A tryptophan lay among phenylalanines and a valine at the binding site of the target, an AraC effector-binding domain-containing protein.

Target sequence: MQYKIINTDTIYIVGLNQTANFTSNGLVTAKLAKSFMPIINLITNRVDQTTISLQNYTNFNLENFSPAIVFEKWIGVQVKDLNTVPDNLQSLTINAGKYLVINFEGTIEDFVSFWQDIHFNWLPNSEFKIDNRPHFERLGPEYNPNQAVNKEEIWIPIK

Starting minibinder, 71 residues: MTPRERAEEYAKKRGLTPRRVELVELFMERRGIDLESDNPSIGDIAAVTFVANLLAMTPDEKAERAVLEAA

Structure prediction before any mutation:
Amino acid sequence: MQYKIINTDTIYIVGLNQTANFTSNGLVTAKLAKSFMPIINLITNRVDQTTISLQNYTNFNLENFSPAIVFEKWIGVQVKDLNTVPDNLQSLTINAGKYLVINFEGTIEDFVSFWQDIHFNWLPNSEFKIDNRPHFERLGPEYNPNQAVNKEEIWIPIK
Amino acid sequence: MTPRERAEEYAKKRGLTPRRVELVELFMERRGIDLESDNPSIGDIAAVTFVANLLAMTPDEKAERAVLEAA
């Protein structure tokens, strides 16, 4: 598997969030995107043109895993600071740290399968330890949910 | 193809036992998921894929119980 290791400073996110689990995540993501994309231009301090699809887990634990475990799902963008957050949007601060970064290209079925393989097979057999920070995908401006095949950057927080 | 037949085909490609095929069918039924539509929801495709893969990769009964709870 090809991957990069990237260290980041503090990450500031502005967006919308809703509770999800692993079986509702796709529907929740679509709902959040439908609400967020029309108002994305209210955000004037974005660091780039990337959209962030984020899972904020309370306790990410693969022992006794259940697809019904809930987490906070976000759709948003990275911003330079939180000085100008629009009233109808929410903010999230992510601590500085290290990430595994994996490029993906494929269908939604391919992505789900790849995500499960990484977390249930590859990571447990690797030297890496997941850190208790949000997991996220970076979606470029070319991302289009109406396309069968899309590219995503998968960002996994590691110690 | 009926929802049951579609779930059976989906599960056979993943090598699921007959019991676990029934769990995928039950999950789809309880969630009102119809993959036969002309333009099935991306979220529904993701959900069924996740559940079927989970059942395929996890041999013990805990996975079956977890899927029933999620349905």
């Amino acid at each position: 598997m090809q991957y990069k290791i990237i260290n980041t400073d503090t990450i500031y996110i502005v967006g919308l969030n809703q509770t999800a689990n692993f079986t509702s995540n796709g529907l929740v993501t679509a709902k959040l995107a439908k609400s967020f994309m029309p108002i994305i231009n209210l955000i004037t301090n974005r660091v780039d043109q990337t959209t962030i699809s984020l899972q904020n887990y309370t306790n990410f634990n693969l022992e006794n895993f259940s697809p019904a475990i809930v987490f906070e799902k976000w759709i948003g963008v990275q911003v330079k600071d939180l000085n100008t957050v629009p009233d109808n949007l929410q903010s999230l601060t992510i601590n500085a740290g290290k990430y595994l970064v994996i490029n993906f290209e494929g269908t939604i079925e391919d992505f789900v399968s790849f995500w499960q393989d990484i977390h249930f097979n590859w990571l447990p057999n690797s030297e890496f330890k997941i850190d208790n920070r949000p997991h996220f995908e970076r979606l470029g401006p070319e991302y289009n949910p109406n396309q069968a095949v899309n590219k995503e950057e998968i960002w996994i927080p590691i110690k | 193809m009926t929802p049951r037949e579609r779930a059976e085909e989906y599960a056979k490609k993943r090598g699921l036992t007959p019991r676990r095929v029934e769990l995928v069918e039950l999950f789809m039924e309880r969630r009102g998921i119809d993959l036969e539509s002309d333009n099935p929801s991306i979220g529904d495709i993701a959900a069924v894929t996740f559940v079927a893969n989970l059942l395929a990769m996890t041999p013990d009964e805990k996975a079956e119980r977890a899927v029933l709870e999620a349905a």

That tryptophan, the target's W115, met F50 on the binder's third helix. This helix supplied most of the starting interface, with further contacts from helices 1, 2 and 4. All structures and outcomes here came from computation, and none from measurement. Each round mutated the incumbent, meaning the best design so far, and was judged against it.

Round 1 tried F50W in helix 3, where the phenylalanine touched the target's F22, F65, P67, V112, W115 and Q116. The call was worse predicted binding, so F50 stayed. Tryptophan reached target F120 but gave up P67 and a backbone hydrogen bond to Q116, while binder L54 lost target F65. The larger ring probably fitted this hydrophobic patch less comfortably.

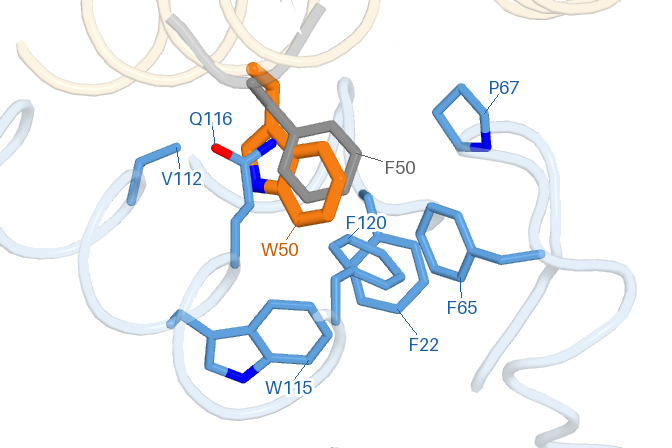
F50W near target F22, F65 and W115, with the old side chain gray, the new one orange and target residues blue. Throughout, dashed lines are the polar contacts of just the one model drawn; the text follows the consensus of the predictions, so the two can differ.

Round 2 made L54K, replacing a helix 3 leucine that rested against the target's F65 and P67. The mutation was predicted to strongly disfavor complex formation and was dropped. No reliable bound arrangement emerged. A plausible cause was the cost of stripping water from a charged amine beside nonpolar rings.

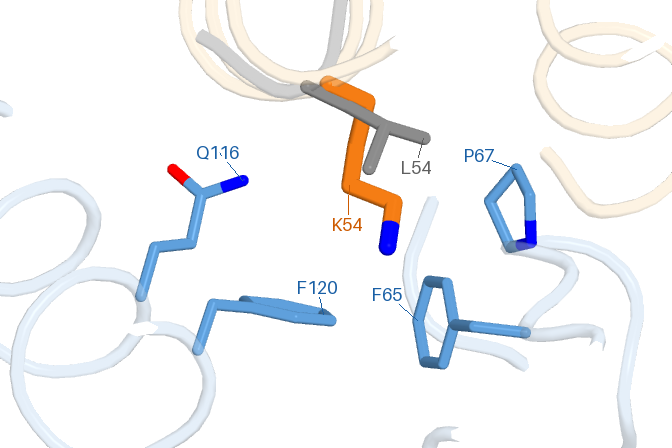
L54K superimposed on the earlier design's pose, beside target F65 and P67.

Round 3 combined I42W+L54Y in helix 3. The isoleucine touched target I108, and the leucine target F65 and P67. The computed verdict was stabilizing for binding, and the pair entered the incumbent. W42 spread over the target's G26, T29, A30, I108 and P145, Y54 kept the leucine's partners, and binder A70 gained a backbone hydrogen bond to target T23. Either ring might have improved the packing, but their effects were not separated.

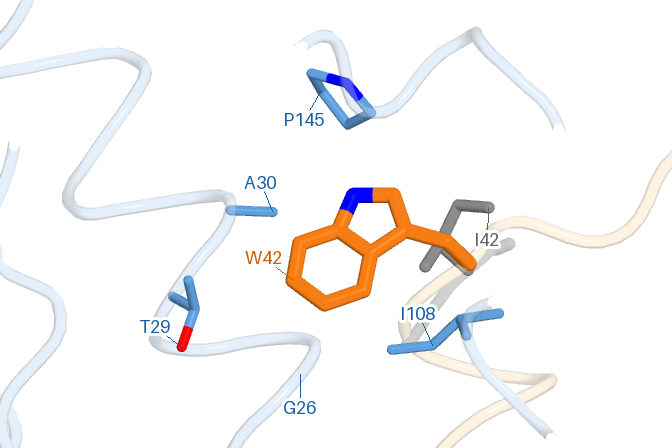
I42W among target G26, T29, A30, I108 and P145.

Round 4 brought N53L+A70L. In helix 3, N53 hydrogen-bonded to the target's S113 and Q116. In helix 4, A70 made backbone hydrogen bonds to target N21 and T23 and lay against P67 and A68. The pair read as a downgrade to predicted binding and was discarded. L53 touched target V112 and S113, and L70 kept the alanine's packing, but neither position retained its hydrogen bonds. Either loss could have been responsible.

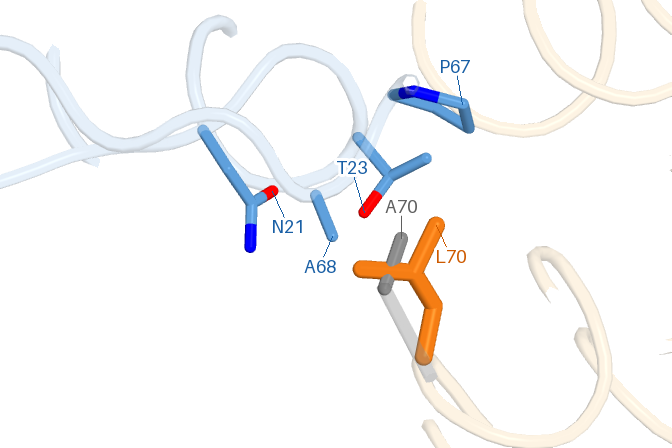
A70L beside target N21, T23, P67 and A68.

Round 5 made W42V, replacing the tryptophan that covered the target's G26, T29, A30, I108 and P145. Predicted affinity versus the incumbent was higher, and V42 was carried forward. Valine touched only target I108. The contacts alone did not explain the gain, though the tryptophan's wider footprint was evidently dispensable.

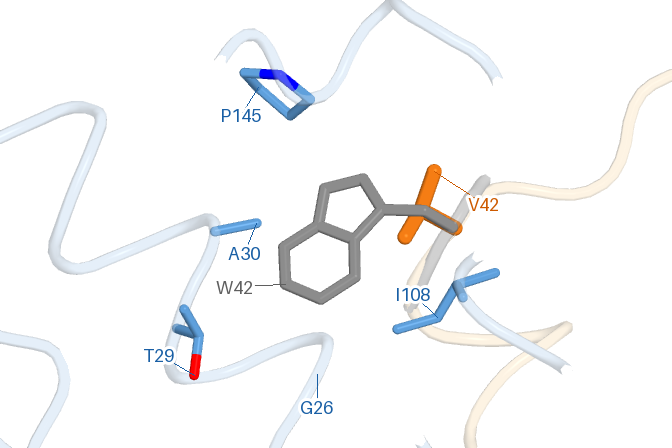
W42V with target G26, T29, A30, I108 and P145.

Round 6 tried N53D at the asparagine that hydrogen-bonded to target S113 and Q116. The variant's modelled binding fell far short of the incumbent's, and N53 stayed. Aspartate found no lasting partner, and binder R31, E69 and A70 also lost contacts. Although similar in shape, aspartate is charged and lacks the amide's hydrogen-bond donor, which this spot probably required.

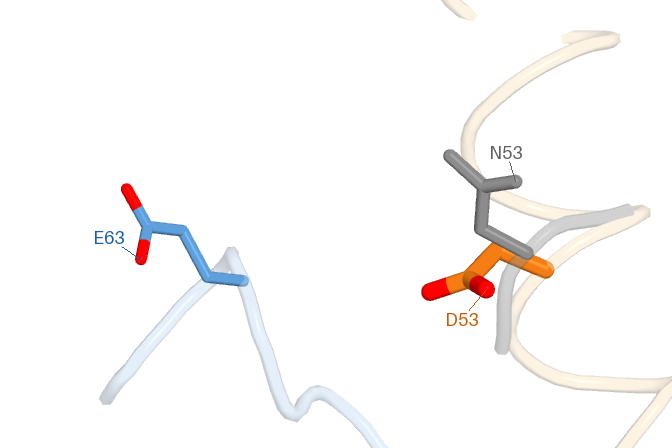
N53D near target E63, with the old binder superimposed on the new pose.

Round 7 placed A70R in helix 4, where alanine nestled among the target's N21, T23, P67 and A68. The call was far worse predicted binding, and alanine was retained. Arginine only grazed target A68, while binder A66 and E69 came away from that loop. The long, charged side chain likely prevented the helix from approaching closely.

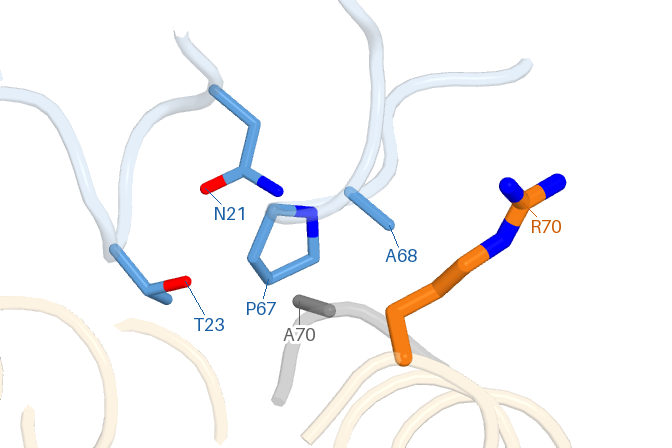
A70R with target N21, T23, P67 and A68.

Round 8 made A47L at a helix 3 alanine that just brushed target T23. By prediction, it strongly disfavored complex formation, and it was not kept. Leucine made fuller contact with that threonine, but binder R31, F50 and A66 lost target S24, W115 and P67, respectively. Added bulk seemed to wedge the surfaces apart.

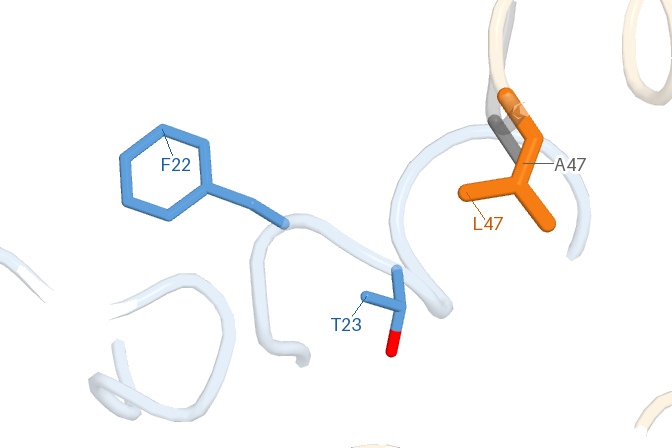
A47L beside target F22 and T23.

Round 9 paired R31T+T49I. From helix 2, R31 hydrogen-bonded to target T23 and touched S24; from helix 3, T49 met target E109 and V112. The computed verdict was strongly destabilizing for binding, and the incumbent stood. The binder shifted, neither new residue held a contact, and the salt bridge from binder R6 to target E109 broke. Losing the arginine's reach was a plausible cause, but neither mutation was tested alone.

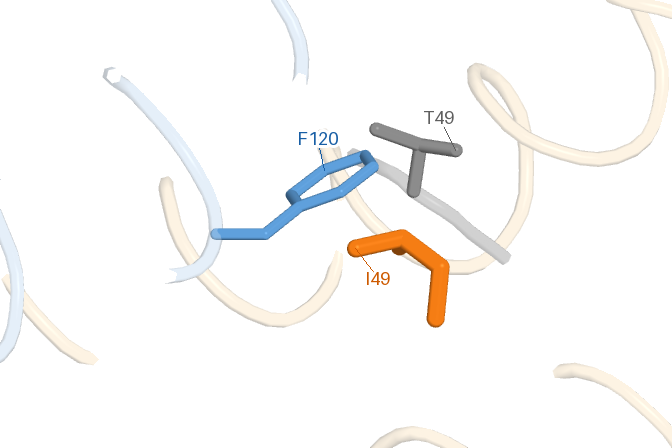
T49I near target F120, with the old binder overlaid on the new pose.

Round 10 tried E69H, where the helix 4 glutamate leaned on target A68. It amounted to a large downgrade in predicted binding and was dropped. The pose moved, histidine only skimmed target Y143, and binder A70 lost its backbone hydrogen bond to target N21. The glutamate's modest contact did not account for so large an effect.

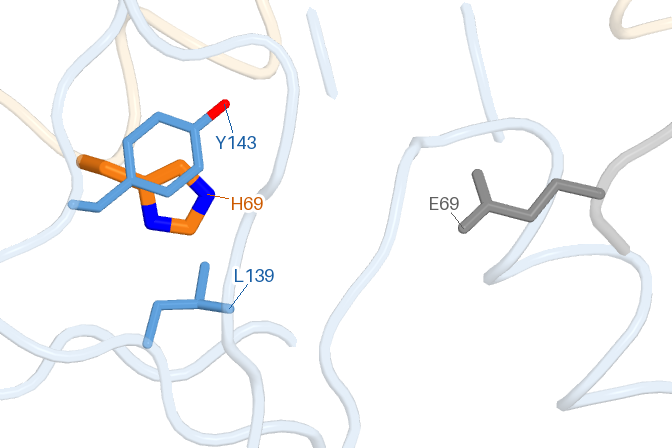
E69H near target L139 and Y143, with the old binder overlaid on the new pose.

Round 11 made A52V at a helix 3 position with no persistent target contact. Against the incumbent, predicted affinity was higher, and V52 was carried forward. Valine did not engage the target either, and binder R31 lost its hydrogen bond to the backbone of target T23. The contacts left the gain unexplained; better packing within the binder was one possibility.

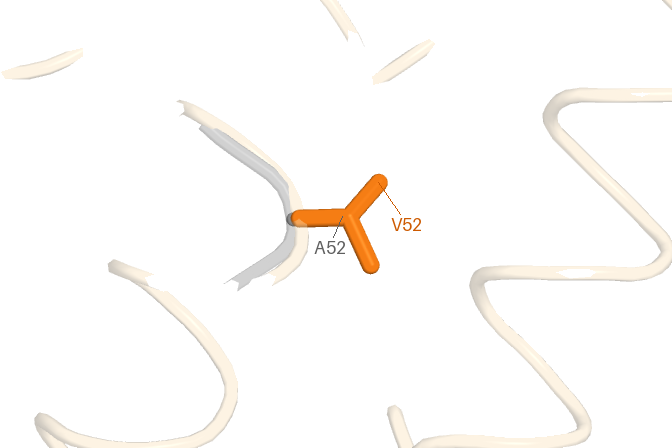
A52V, with no target residue near enough to be drawn.

Round 12 introduced A47Y, with the alanine now resting against target T23. The variant's modelled binding underperformed the incumbent's by a wide margin, so A47 stayed. Tyrosine hydrogen-bonded to the threonine, but binder F27 lost contact with it and binder R31 rearranged, reaching target L27 and leaving S24. As with leucine, crowding probably outweighed the new interaction.

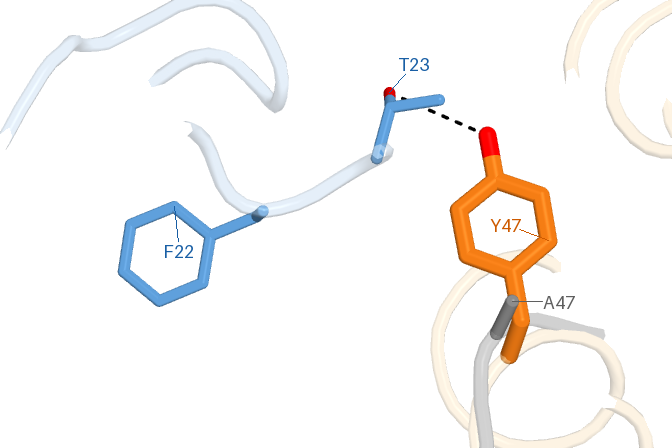
A47Y beside target F22 and T23.

Round 13 combined L26E+Y54L. L26, in helix 2, had no regular target partner, while Y54 lay on target F65 and P67. The call was far worse predicted binding, and neither mutation was kept. E26 remained off the interface and L54 kept the tyrosine's partners, but binder R31 lost packing against target T23 and S24, and binder A46 left target I108. The new charge may have disturbed the binder's own fold, though this round could not apportion the blame.

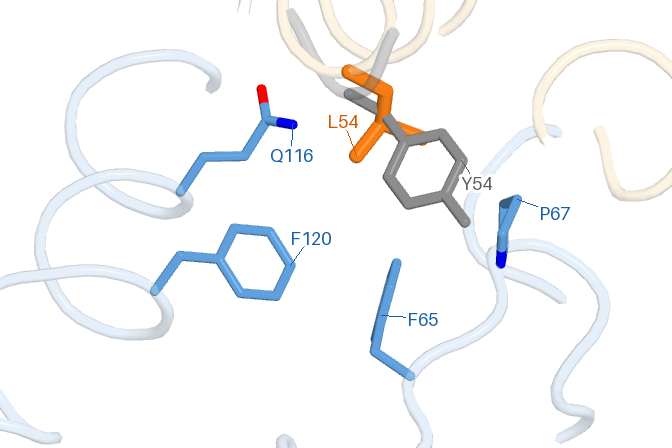
Y54L with target F65, P67, Q116 and F120.

Round 14 tried Y54L+A66E. The tyrosine touched target F65 and P67, and A66, in helix 4, met the same proline. The pair was predicted to leave complex formation about unchanged, and the incumbent stood. L54 held the same partners, while E66 touched target S66 and P67. Unless the mutations offset each other, leucine was acceptable at 54, which pointed toward L26E as the liability in round 13.

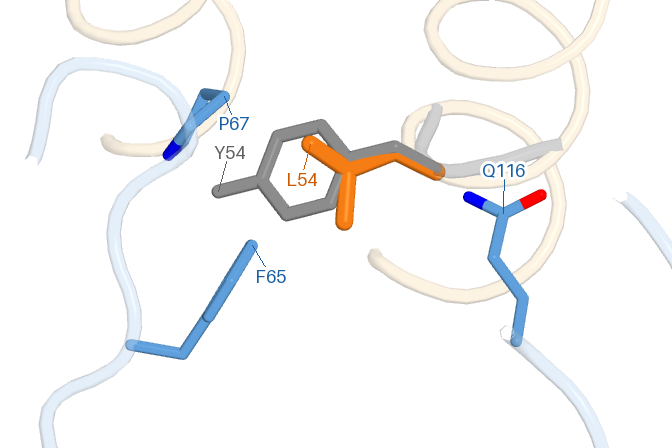
Y54L with target F65, P67 and Q116.

Round 15 made F50L, replacing the ring that met the target's F22, F65, V112, W115 and Q116. The computed verdict was roughly neutral for binding, and F50 remained. Leucine retained only target F22, V112 and the backbone hydrogen bond to Q116. Since tryptophan had lost that bond, a fit that preserved it may have mattered more than broad aromatic contact.

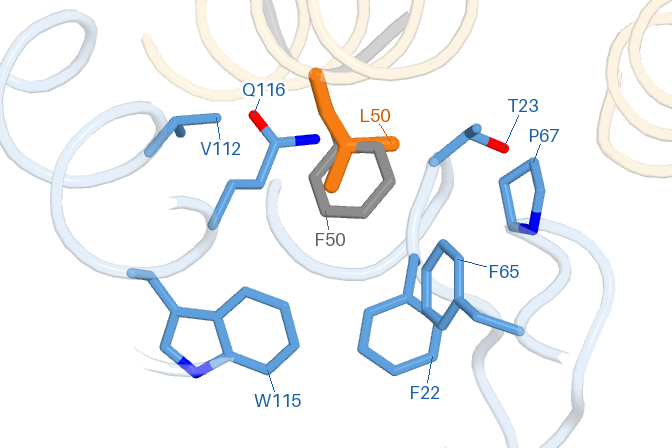
F50L among target F22, F65, V112, W115 and Q116.

Round 16 tried T49H, where threonine sat against target E109 and V112. It read as a neutral mutation for predicted binding and was not adopted. Histidine kept those contacts and added hydrogen bonds to the target's S113 and the backbone of E109. These perhaps only repaid the cost of displacing water.

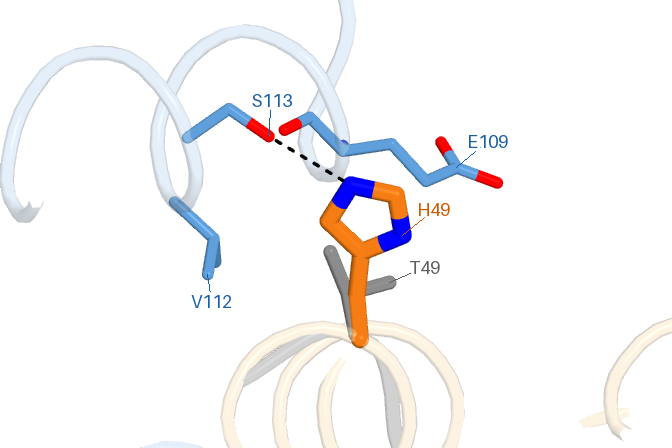
T49H beside target E109, V112 and S113.

The best design overall carried I42V+A52V+L54Y. Its predicted binding was far better than the starting design's, and its interface was modelled with confidence.

Final sequence: MTPRERAEEYAKKRGLTPRRVELVELFMERRGIDLESDNPSVGDIAAVTFVVNYLAMTPDEKAERAVLEAA

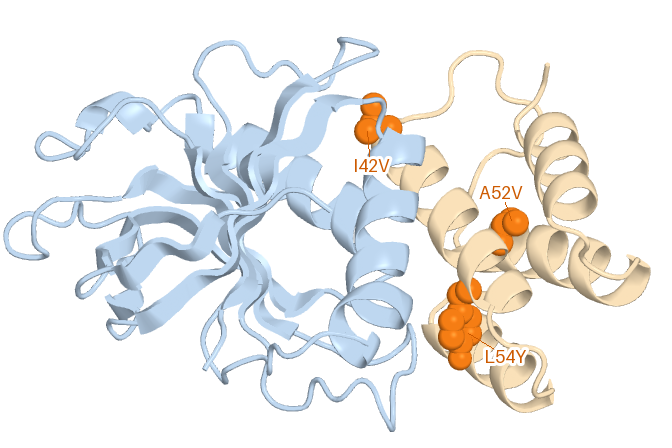
The final complex, with the target pale blue, the binder pale orange and side chains that differ from the start as orange spheres.

The predictions favored a binder whose third helix presented a mostly hydrophobic face: phenylalanine or leucine at 50 against target F22 and V112, tyrosine or probably leucine at 54 against target F65 and P67, and valine over tryptophan at 42 against target I108. They favored asparagine at 53 for its hydrogen bonds to target S113 and Q116, and small alanines at 47 and 70 near target T23. Binder position 49 accepted threonine or histidine, and valine was preferred to alanine at 52, away from the interface. On the binder's flanks, E69 was worth keeping, as were R31 and L26 on the less direct evidence of paired mutations. The predictions disfavored aspartate at 53, lysine at 54, arginine at 70, and extra bulk at 47 or 50, even where that bulk brought new contacts.